How do you grip a protein surface where greasy side chains sit right beside charged ones? A binder has to cover the nonpolar parts while offering partners to any charges it takes away from water. That is the problem on our target, a transglycosylase SLT domain-containing protein from a Gemmatimonadota bacterium.

Here is the target: MWNAGRSRAAAALLCVLAPGALEAQSGKSDEAAFLRAVGEHFATPPGEVMVLSRWDLSTAEIPVVLRLATRAGVPPDVVVAQRRRGASWLEIARTYSVHAGDFHVPINGSAGFLAAVYARFEARVASEWRDVSLSDEELVGLVNVRFLSRSLGVPASSVLSELGGGDVVAAYIRLSGRY

And here is our starting nanobody, numbered sequentially along the chain: QVQLQESGGGLVMTGGSLRLSCAVSGRISSNDALAWFRQAPGKEREFVSGMYWSLDFTYSADSVKDRFTISRDKTKNTVYLQMNSLKPEDTAVYYCAALPKGFLLAMIENPDNLYWGQGTQVTVSS

Every structure and every effect on binding here comes from computation, with nothing measured.

At the start, the binder's CDR2 loop lies against target Trp55, Pro75, Asp77, Val78 and Ala81. Its CDR3 loop also meets Trp55 and Asp77, and reaches the target helix carrying Glu48 and Arg54.

## Candidate 1: position 59

We begin by changing binder Tyr59, which rests against target Trp55, to Ile. The candidate is predicted to bind more tightly, so we carry Ile59 forward. Isoleucine gives up the tryptophan contact and only grazes target Asp77, which leaves the gain unexplained.

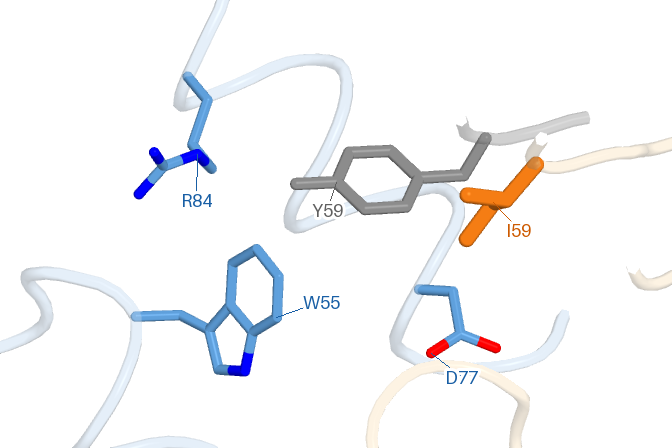
Tyr59 to Ile, with the old side chain gray, the new one orange, and target Trp55, Asp77 and Arg84 blue. Throughout, dashed lines are the polar contacts of just the one model drawn; only those that persist from model to model count as bonds in the text.

## Candidate 2: along CDR3

Next come Phe103 to Ile, Leu104 to Tyr, Leu105 to Lys and Glu109 to Gln. On the target, the phenylalanine touches Glu48, Leu52, Pro76 and Asp77, the leucine backbones hydrogen-bond to Asp77, and the glutamate forms a salt bridge with Arg54.

The set is predicted to be severely damaging, and no reliable complex emerges. Lost nonpolar packing and charge pairing could both contribute.

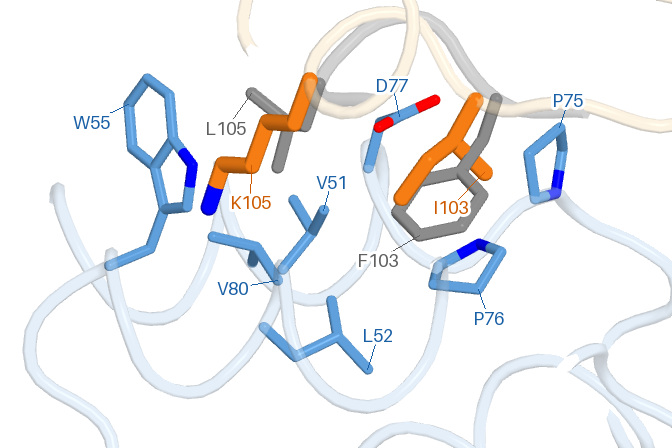
Phe103 to Ile and Leu105 to Lys, laid onto the earlier pose near target Leu52, Trp55 and Asp77.

## Candidate 3: position 104

Now take Leu104 to Tyr alone, where the binder's backbone bonds to target Asp77. Predicted binding is far weaker, and the nanobody cannot be placed with confidence. Tyrosine has the same backbone, so perhaps its bulky ring disturbs the loop shape that presents it.

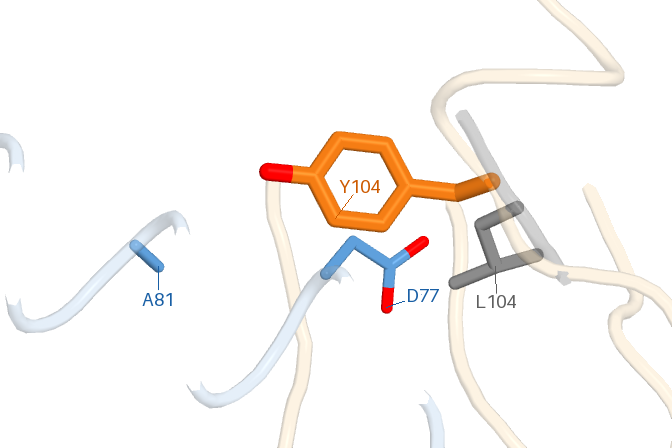
Leu104 to Tyr beside target Asp77 and Ala81.

## Candidate 4: CDR2 and CDR3

We combine Leu55 to Ser, Phe57 to Ile, Leu104 to Phe and Asn113 to Asp. Leu55 covers target Pro75, Phe57 covers target Asp77, Val78 and Ala81, Leu104 makes its backbone bond, and Asn113 has no lasting contact.

This candidate is predicted to bind much more weakly, with no dependable pose. Smaller CDR2 side chains may leave nonpolar surface uncovered, though we cannot separate the changes here.

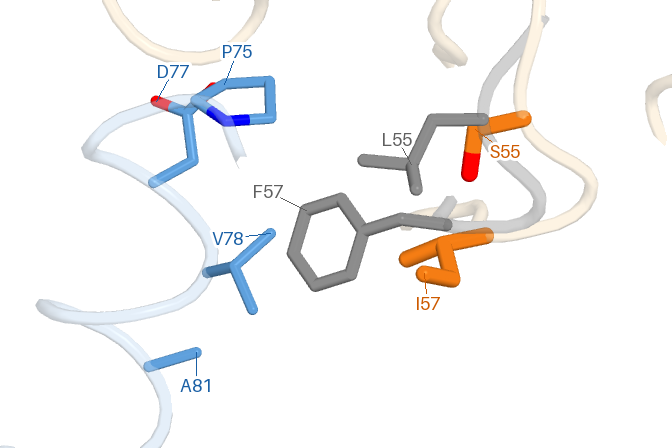
Phe57 to Ile and Leu55 to Ser, laid onto the earlier pose near target Pro75, Val78 and Ala81.

## Candidate 5: positions 55, 103, 105 and 109

Consider Leu55 to Arg, Phe103 to Ala, Leu105 to Ser and Glu109 to Leu. Their target partners include Pro75 for Leu55, Leu52 for Phe103, Trp55 and Val80 for Leu105, and Arg54 for Glu109.

Together they are predicted to be highly damaging. The binding geometry becomes uncertain, plausibly because much hydrophobic surface disappears along with the salt bridge.

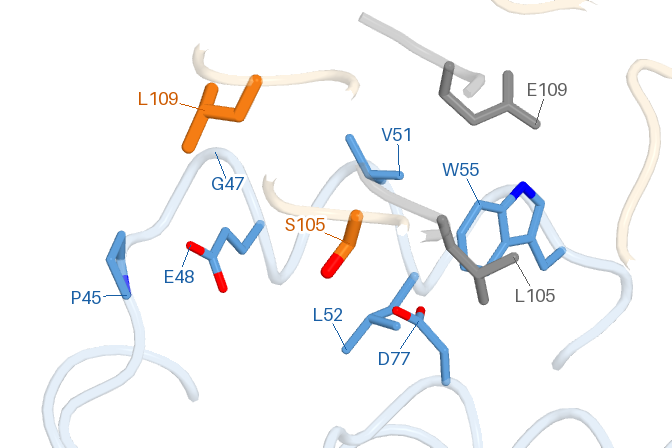
Leu105 to Ser and Glu109 to Leu near target Val51, Leu52, Trp55 and Asp77.

## Candidate 6: position 101

Binder Lys101 only brushes target Glu48, and we change it to Arg. This is predicted to be tolerated, without gain, so lysine stays. Arginine makes the same glancing contact, which probably explains the indifference.

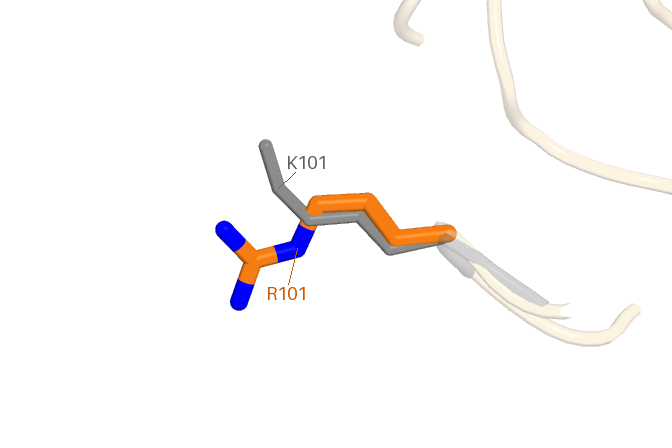
Lys101 to Arg, with the old binder laid onto the new pose and no target residue close enough to draw.

## Candidate 7: position 104 again

What about Leu104 to Phe, at that backbone bond to target Asp77? It is predicted to bind more weakly than the best design so far. The bond survives and the ring adds packing against Asp77, so the contacts don't explain the loss. Both aromatic replacements do poorly, suggesting that leucine suits the loop better.

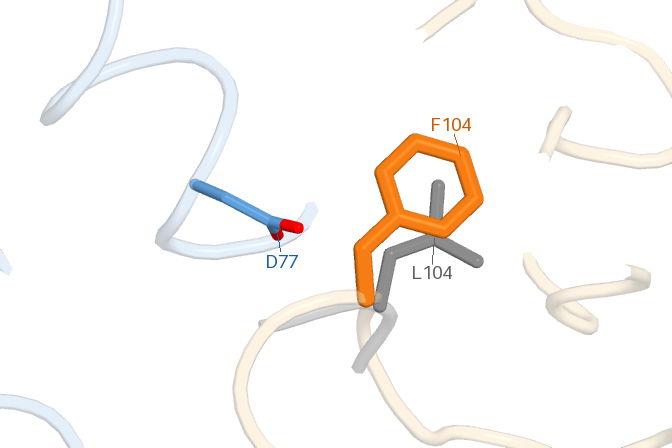
Leu104 to Phe beside target Asp77.

## Candidate 8: position 57

Here we isolate Phe57 to Ile, replacing the ring that spans target Asp77, Val78 and Ala81. The change is predicted to be very damaging, and leaves no trustworthy pose. A short, branched side chain probably cannot cover this stretch of helix as a broad ring does.

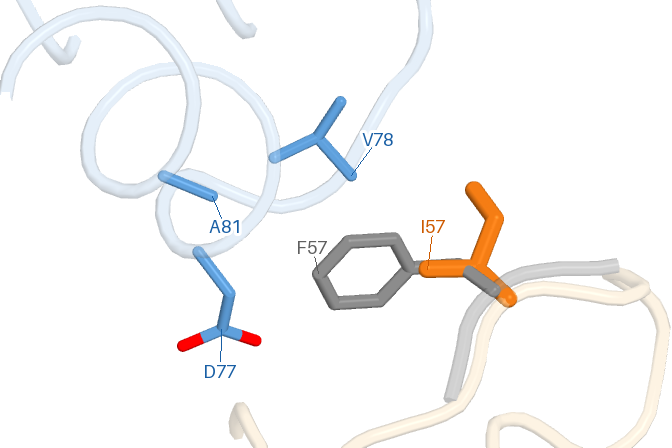
Phe57 to Ile, laid onto the earlier pose beside target Asp77, Val78 and Ala81.

## Candidate 9: CDR2 with position 103

Now we try Leu55 to Tyr, Phe57 to Gln, Ile59 to His and Phe103 to Tyr. Ile59 hardly reaches the target, while the others cover a patch including its Leu52, Pro75 and Val78.

We get much weaker predicted binding and no convincing complex. Each change adds polar atoms, which may be costly to bury on this surface.

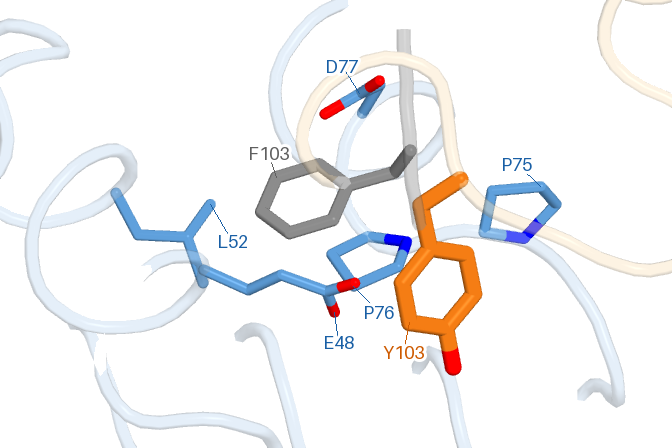
Phe103 to Tyr among target Glu48, Leu52, Pro76 and Asp77.

## Candidate 10: position 102

Binder Gly102, which skims target Glu48, becomes Ser. The change is predicted to be tolerated, with no advantage, and we keep glycine. Serine hydrogen-bonds to Glu48 and binder Tyr52 gains packing against target Asp77, but binder Glu109 loses its hydrogen bond to target Trp55. These effects may cancel.

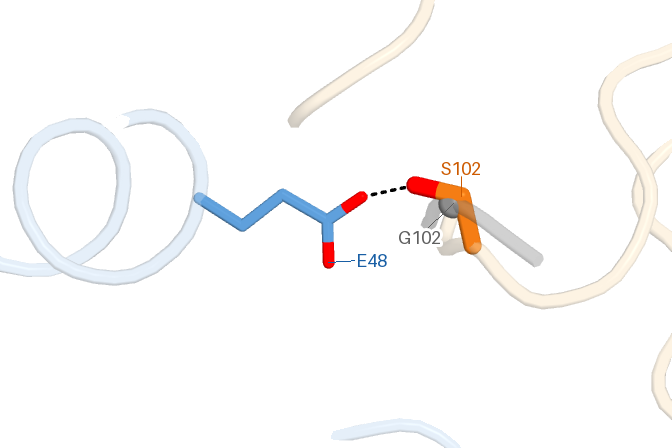
Gly102 to Ser beside target Glu48.

## Candidate 11: position 52 with CDR3

Take Tyr52 to Leu, Phe103 to Leu, Leu104 to Tyr and Ala106 to Asp. The first three residues all engage target Asp77, while Ala106 lightly touches target Glu48 and Val51.

The combination is predicted to be strongly damaging, and its placement is unresolved. Leu104 to Tyr could suffice, given its effect alone, and a new acid near target Glu48 may add repulsion.

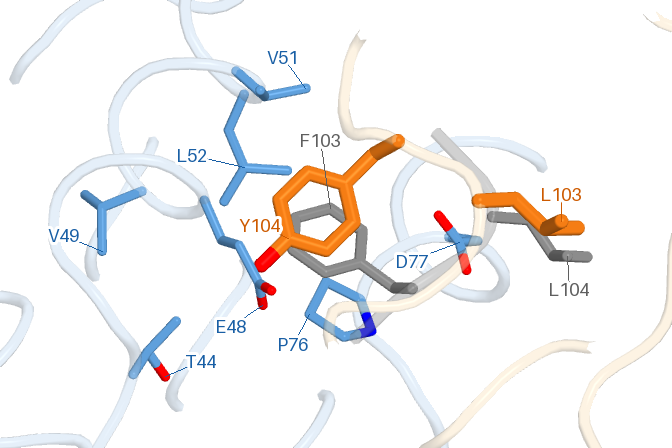
Phe103 to Leu and Leu104 to Tyr, laid onto the earlier pose near target Glu48, Leu52 and Asp77.

## Candidate 12: position 103

On its own, Phe103 to Leu replaces the ring against target Glu48, Leu52, Pro76 and Asp77. Predicted binding is about the same, so Phe103 stays.

Leucine keeps all those partners except Asp77. Elsewhere, binder Tyr52, Ile59 and Asp62 pick up packing with target Asp77, Trp2 and Met1, respectively. Hydrophobic bulk seems to matter more here than aromaticity.

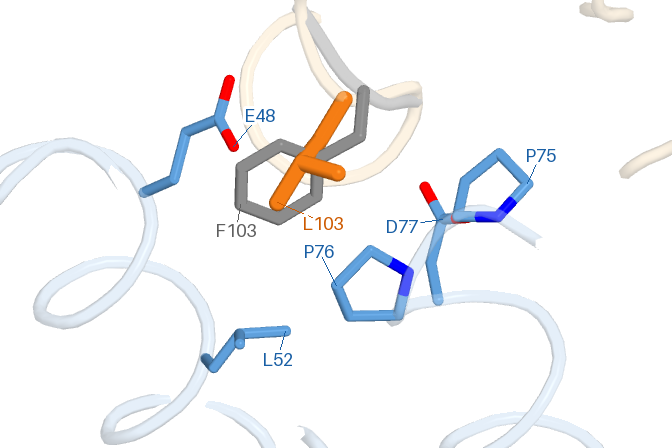
Phe103 to Leu near target Glu48, Leu52 and Pro76, with the old binder laid onto the new pose.

## Candidate 13: position 52

Binder Tyr52 leans on target Pro75 and hydrogen-bonds to target Asp77. Changing it to Met is predicted to be advantageous, and Met52 joins Ile59 in the best design so far. Methionine keeps the proline contact and loses the hydrogen bond. Its flexibility may help it fit, but the contacts alone don't account for the gain.

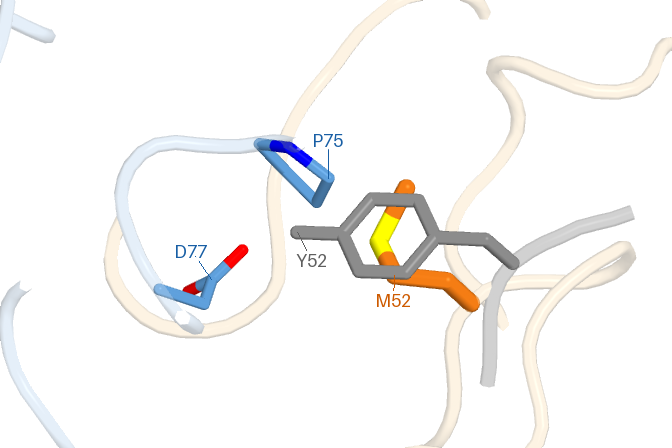
Tyr52 to Met beside target Pro75 and Asp77.

## Candidate 14: all three loops

We now make Asp32 to Tyr, Ile59 to Tyr, Lys101 to Arg and Gly102 to Thr. Asp32 and Lys101 have no persistent contact in this design, while Ile59 grazes target Asp77 and Gly102 grazes target Glu48.

The candidate is predicted to bind far more weakly, with no credible pose to inspect. Undoing the earlier gain at position 59 may contribute.

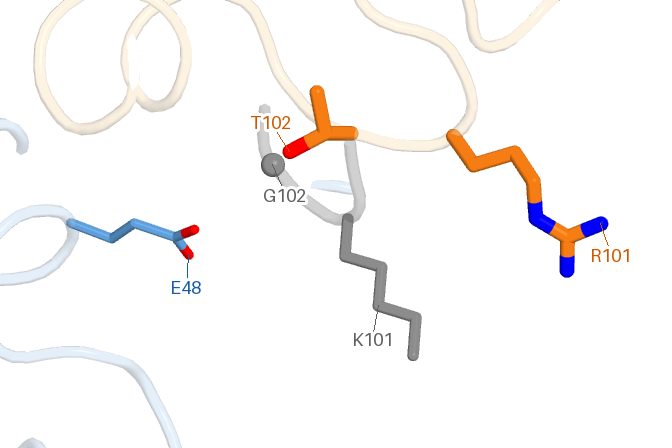
Gly102 to Thr and Lys101 to Arg near target Glu48.

## Candidate 15: position 102 again

What does Gly102 to Thr do alone, at that light contact with target Glu48? It is predicted to be severely damaging, and yields no reliable complex. Perhaps the loop, with its present neighbors, cannot accommodate a branched side chain.

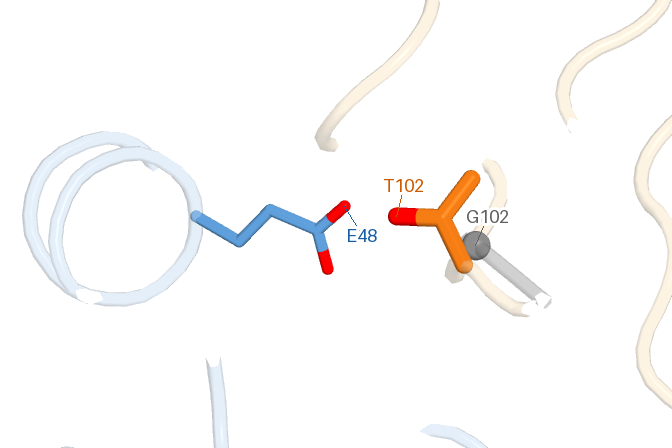
Gly102 to Thr, laid onto the earlier pose beside target Glu48.

## Candidate 16: positions 52, 99, 102 and 111

Here we combine Met52 to Tyr, Leu99 to Lys, Gly102 to Thr and Pro111 to Ser. Met52 rests on target Pro75, Leu99 and Gly102 just reach target Glu48, and Pro111 has no stable contact.

This candidate is predicted to bind more tightly, and we carry all four changes forward.

The pose shifts. Thr102 hydrogen-bonds to target Glu48, Tyr52 again bonds to target Asp77, and binder Asn31 gains a hydrogen bond to the backbone of target Gly73. Lys99 and Ser111 make no lasting contact. Binder Ile108 and Glu109 lose packing against target Trp55, and Glu109 also against target Arg54, though the salt bridge remains.

Notice that threonine alone is predicted to be damaging. Its companions may let the loop settle differently, but no single change can take the credit.

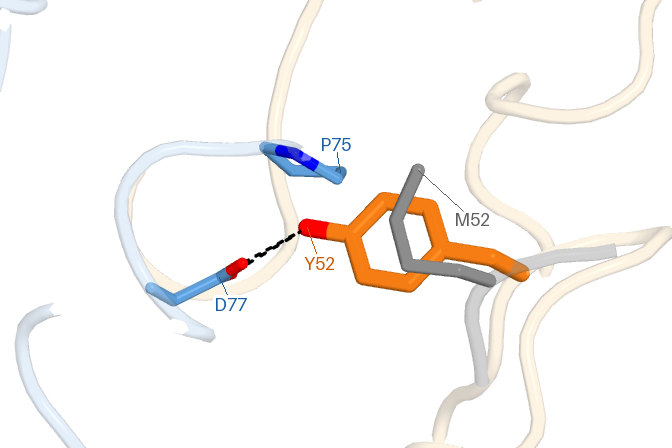
Met52 to Tyr beside target Pro75 and Asp77, with the old binder laid onto the new pose.

## Candidate 17: position 57 again

Phe57 to His alters the ring over target Asp77, Val78 and Ala81. That is predicted to be damaging, so phenylalanine stays. Histidine holds only Val78. As with isoleucine, the likely problem is too little broad, nonpolar surface.

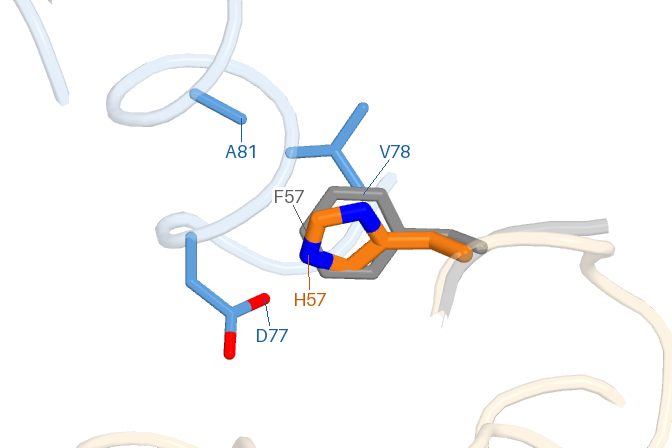
Phe57 to His beside target Asp77, Val78 and Ala81.

## Candidate 18: position 52 again

Tyr52 to Phe changes a residue that touches target Pro75 and hydrogen-bonds to target Asp77. The result is predicted to bind more weakly, and we keep tyrosine. Packing against both residues survives but the bond goes, suggesting that the hydroxyl is useful when a ring occupies this position.

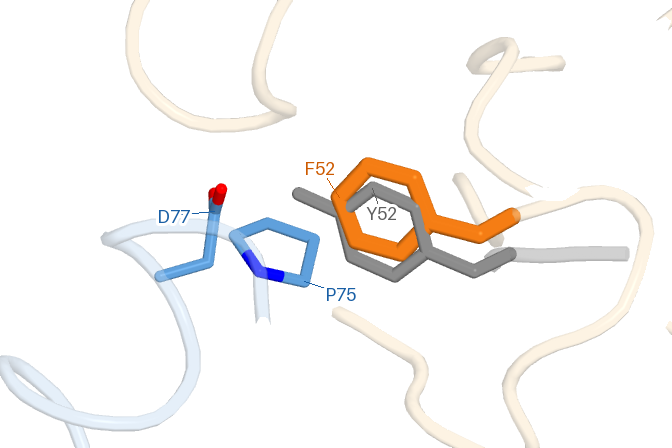
Tyr52 to Phe beside target Pro75 and Asp77.

## What this target wants

The best design overall is candidate 16, predicted to bind far more tightly than the start, with moderate confidence in its modelled interface. Its net changes are Tyr59 to Ile, Leu99 to Lys, Gly102 to Thr and Pro111 to Ser.

Here is its sequence: QVQLQESGGGLVMTGGSLRLSCAVSGRISSNDALAWFRQAPGKEREFVSGMYWSLDFTISADSVKDRFTISRDKTKNTVYLQMNSLKPEDTAVYYCAAKPKTFLLAMIENSDNLYWGQGTQVTVSS

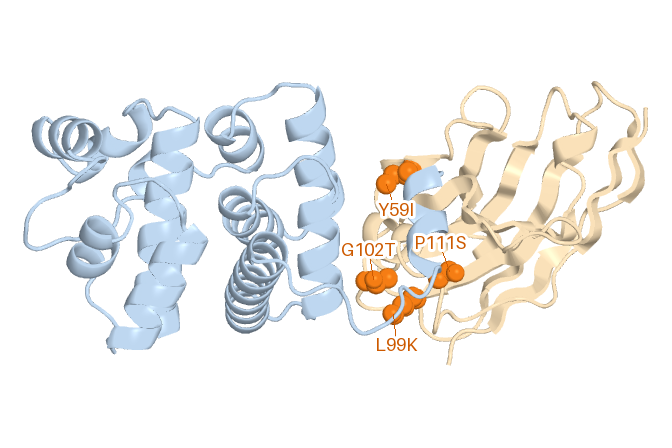
The whole final complex, with the target pale blue, the binder pale orange and side chains that differ from the start as orange spheres.

The predictions favor hydrogen bonds to target Asp77, surrounded by nonpolar packing. The binder supplies those bonds through the backbones of Leu104 and Leu105 and the hydroxyl of Tyr52, although methionine is preferred at 52 in an earlier setting. For packing, they favor a broad nonpolar ring at 57 and hydrophobic bulk, Phe or Leu, at 103, with Ile over Tyr at 59.

The favored design also keeps Leu55 on target Pro75, Leu105 on target Trp55 and Val80, and Glu109 paired with target Arg54, though none is tested alone. A hydroxyl at binder position 102 can reach target Glu48, but threonine is favored only with suitable accompanying changes.

What the predictions disfavor in the binder is an aromatic ring at 104, a smaller or more polar residue at 57, Phe in place of Tyr52, and making several nonpolar contact residues polar at once.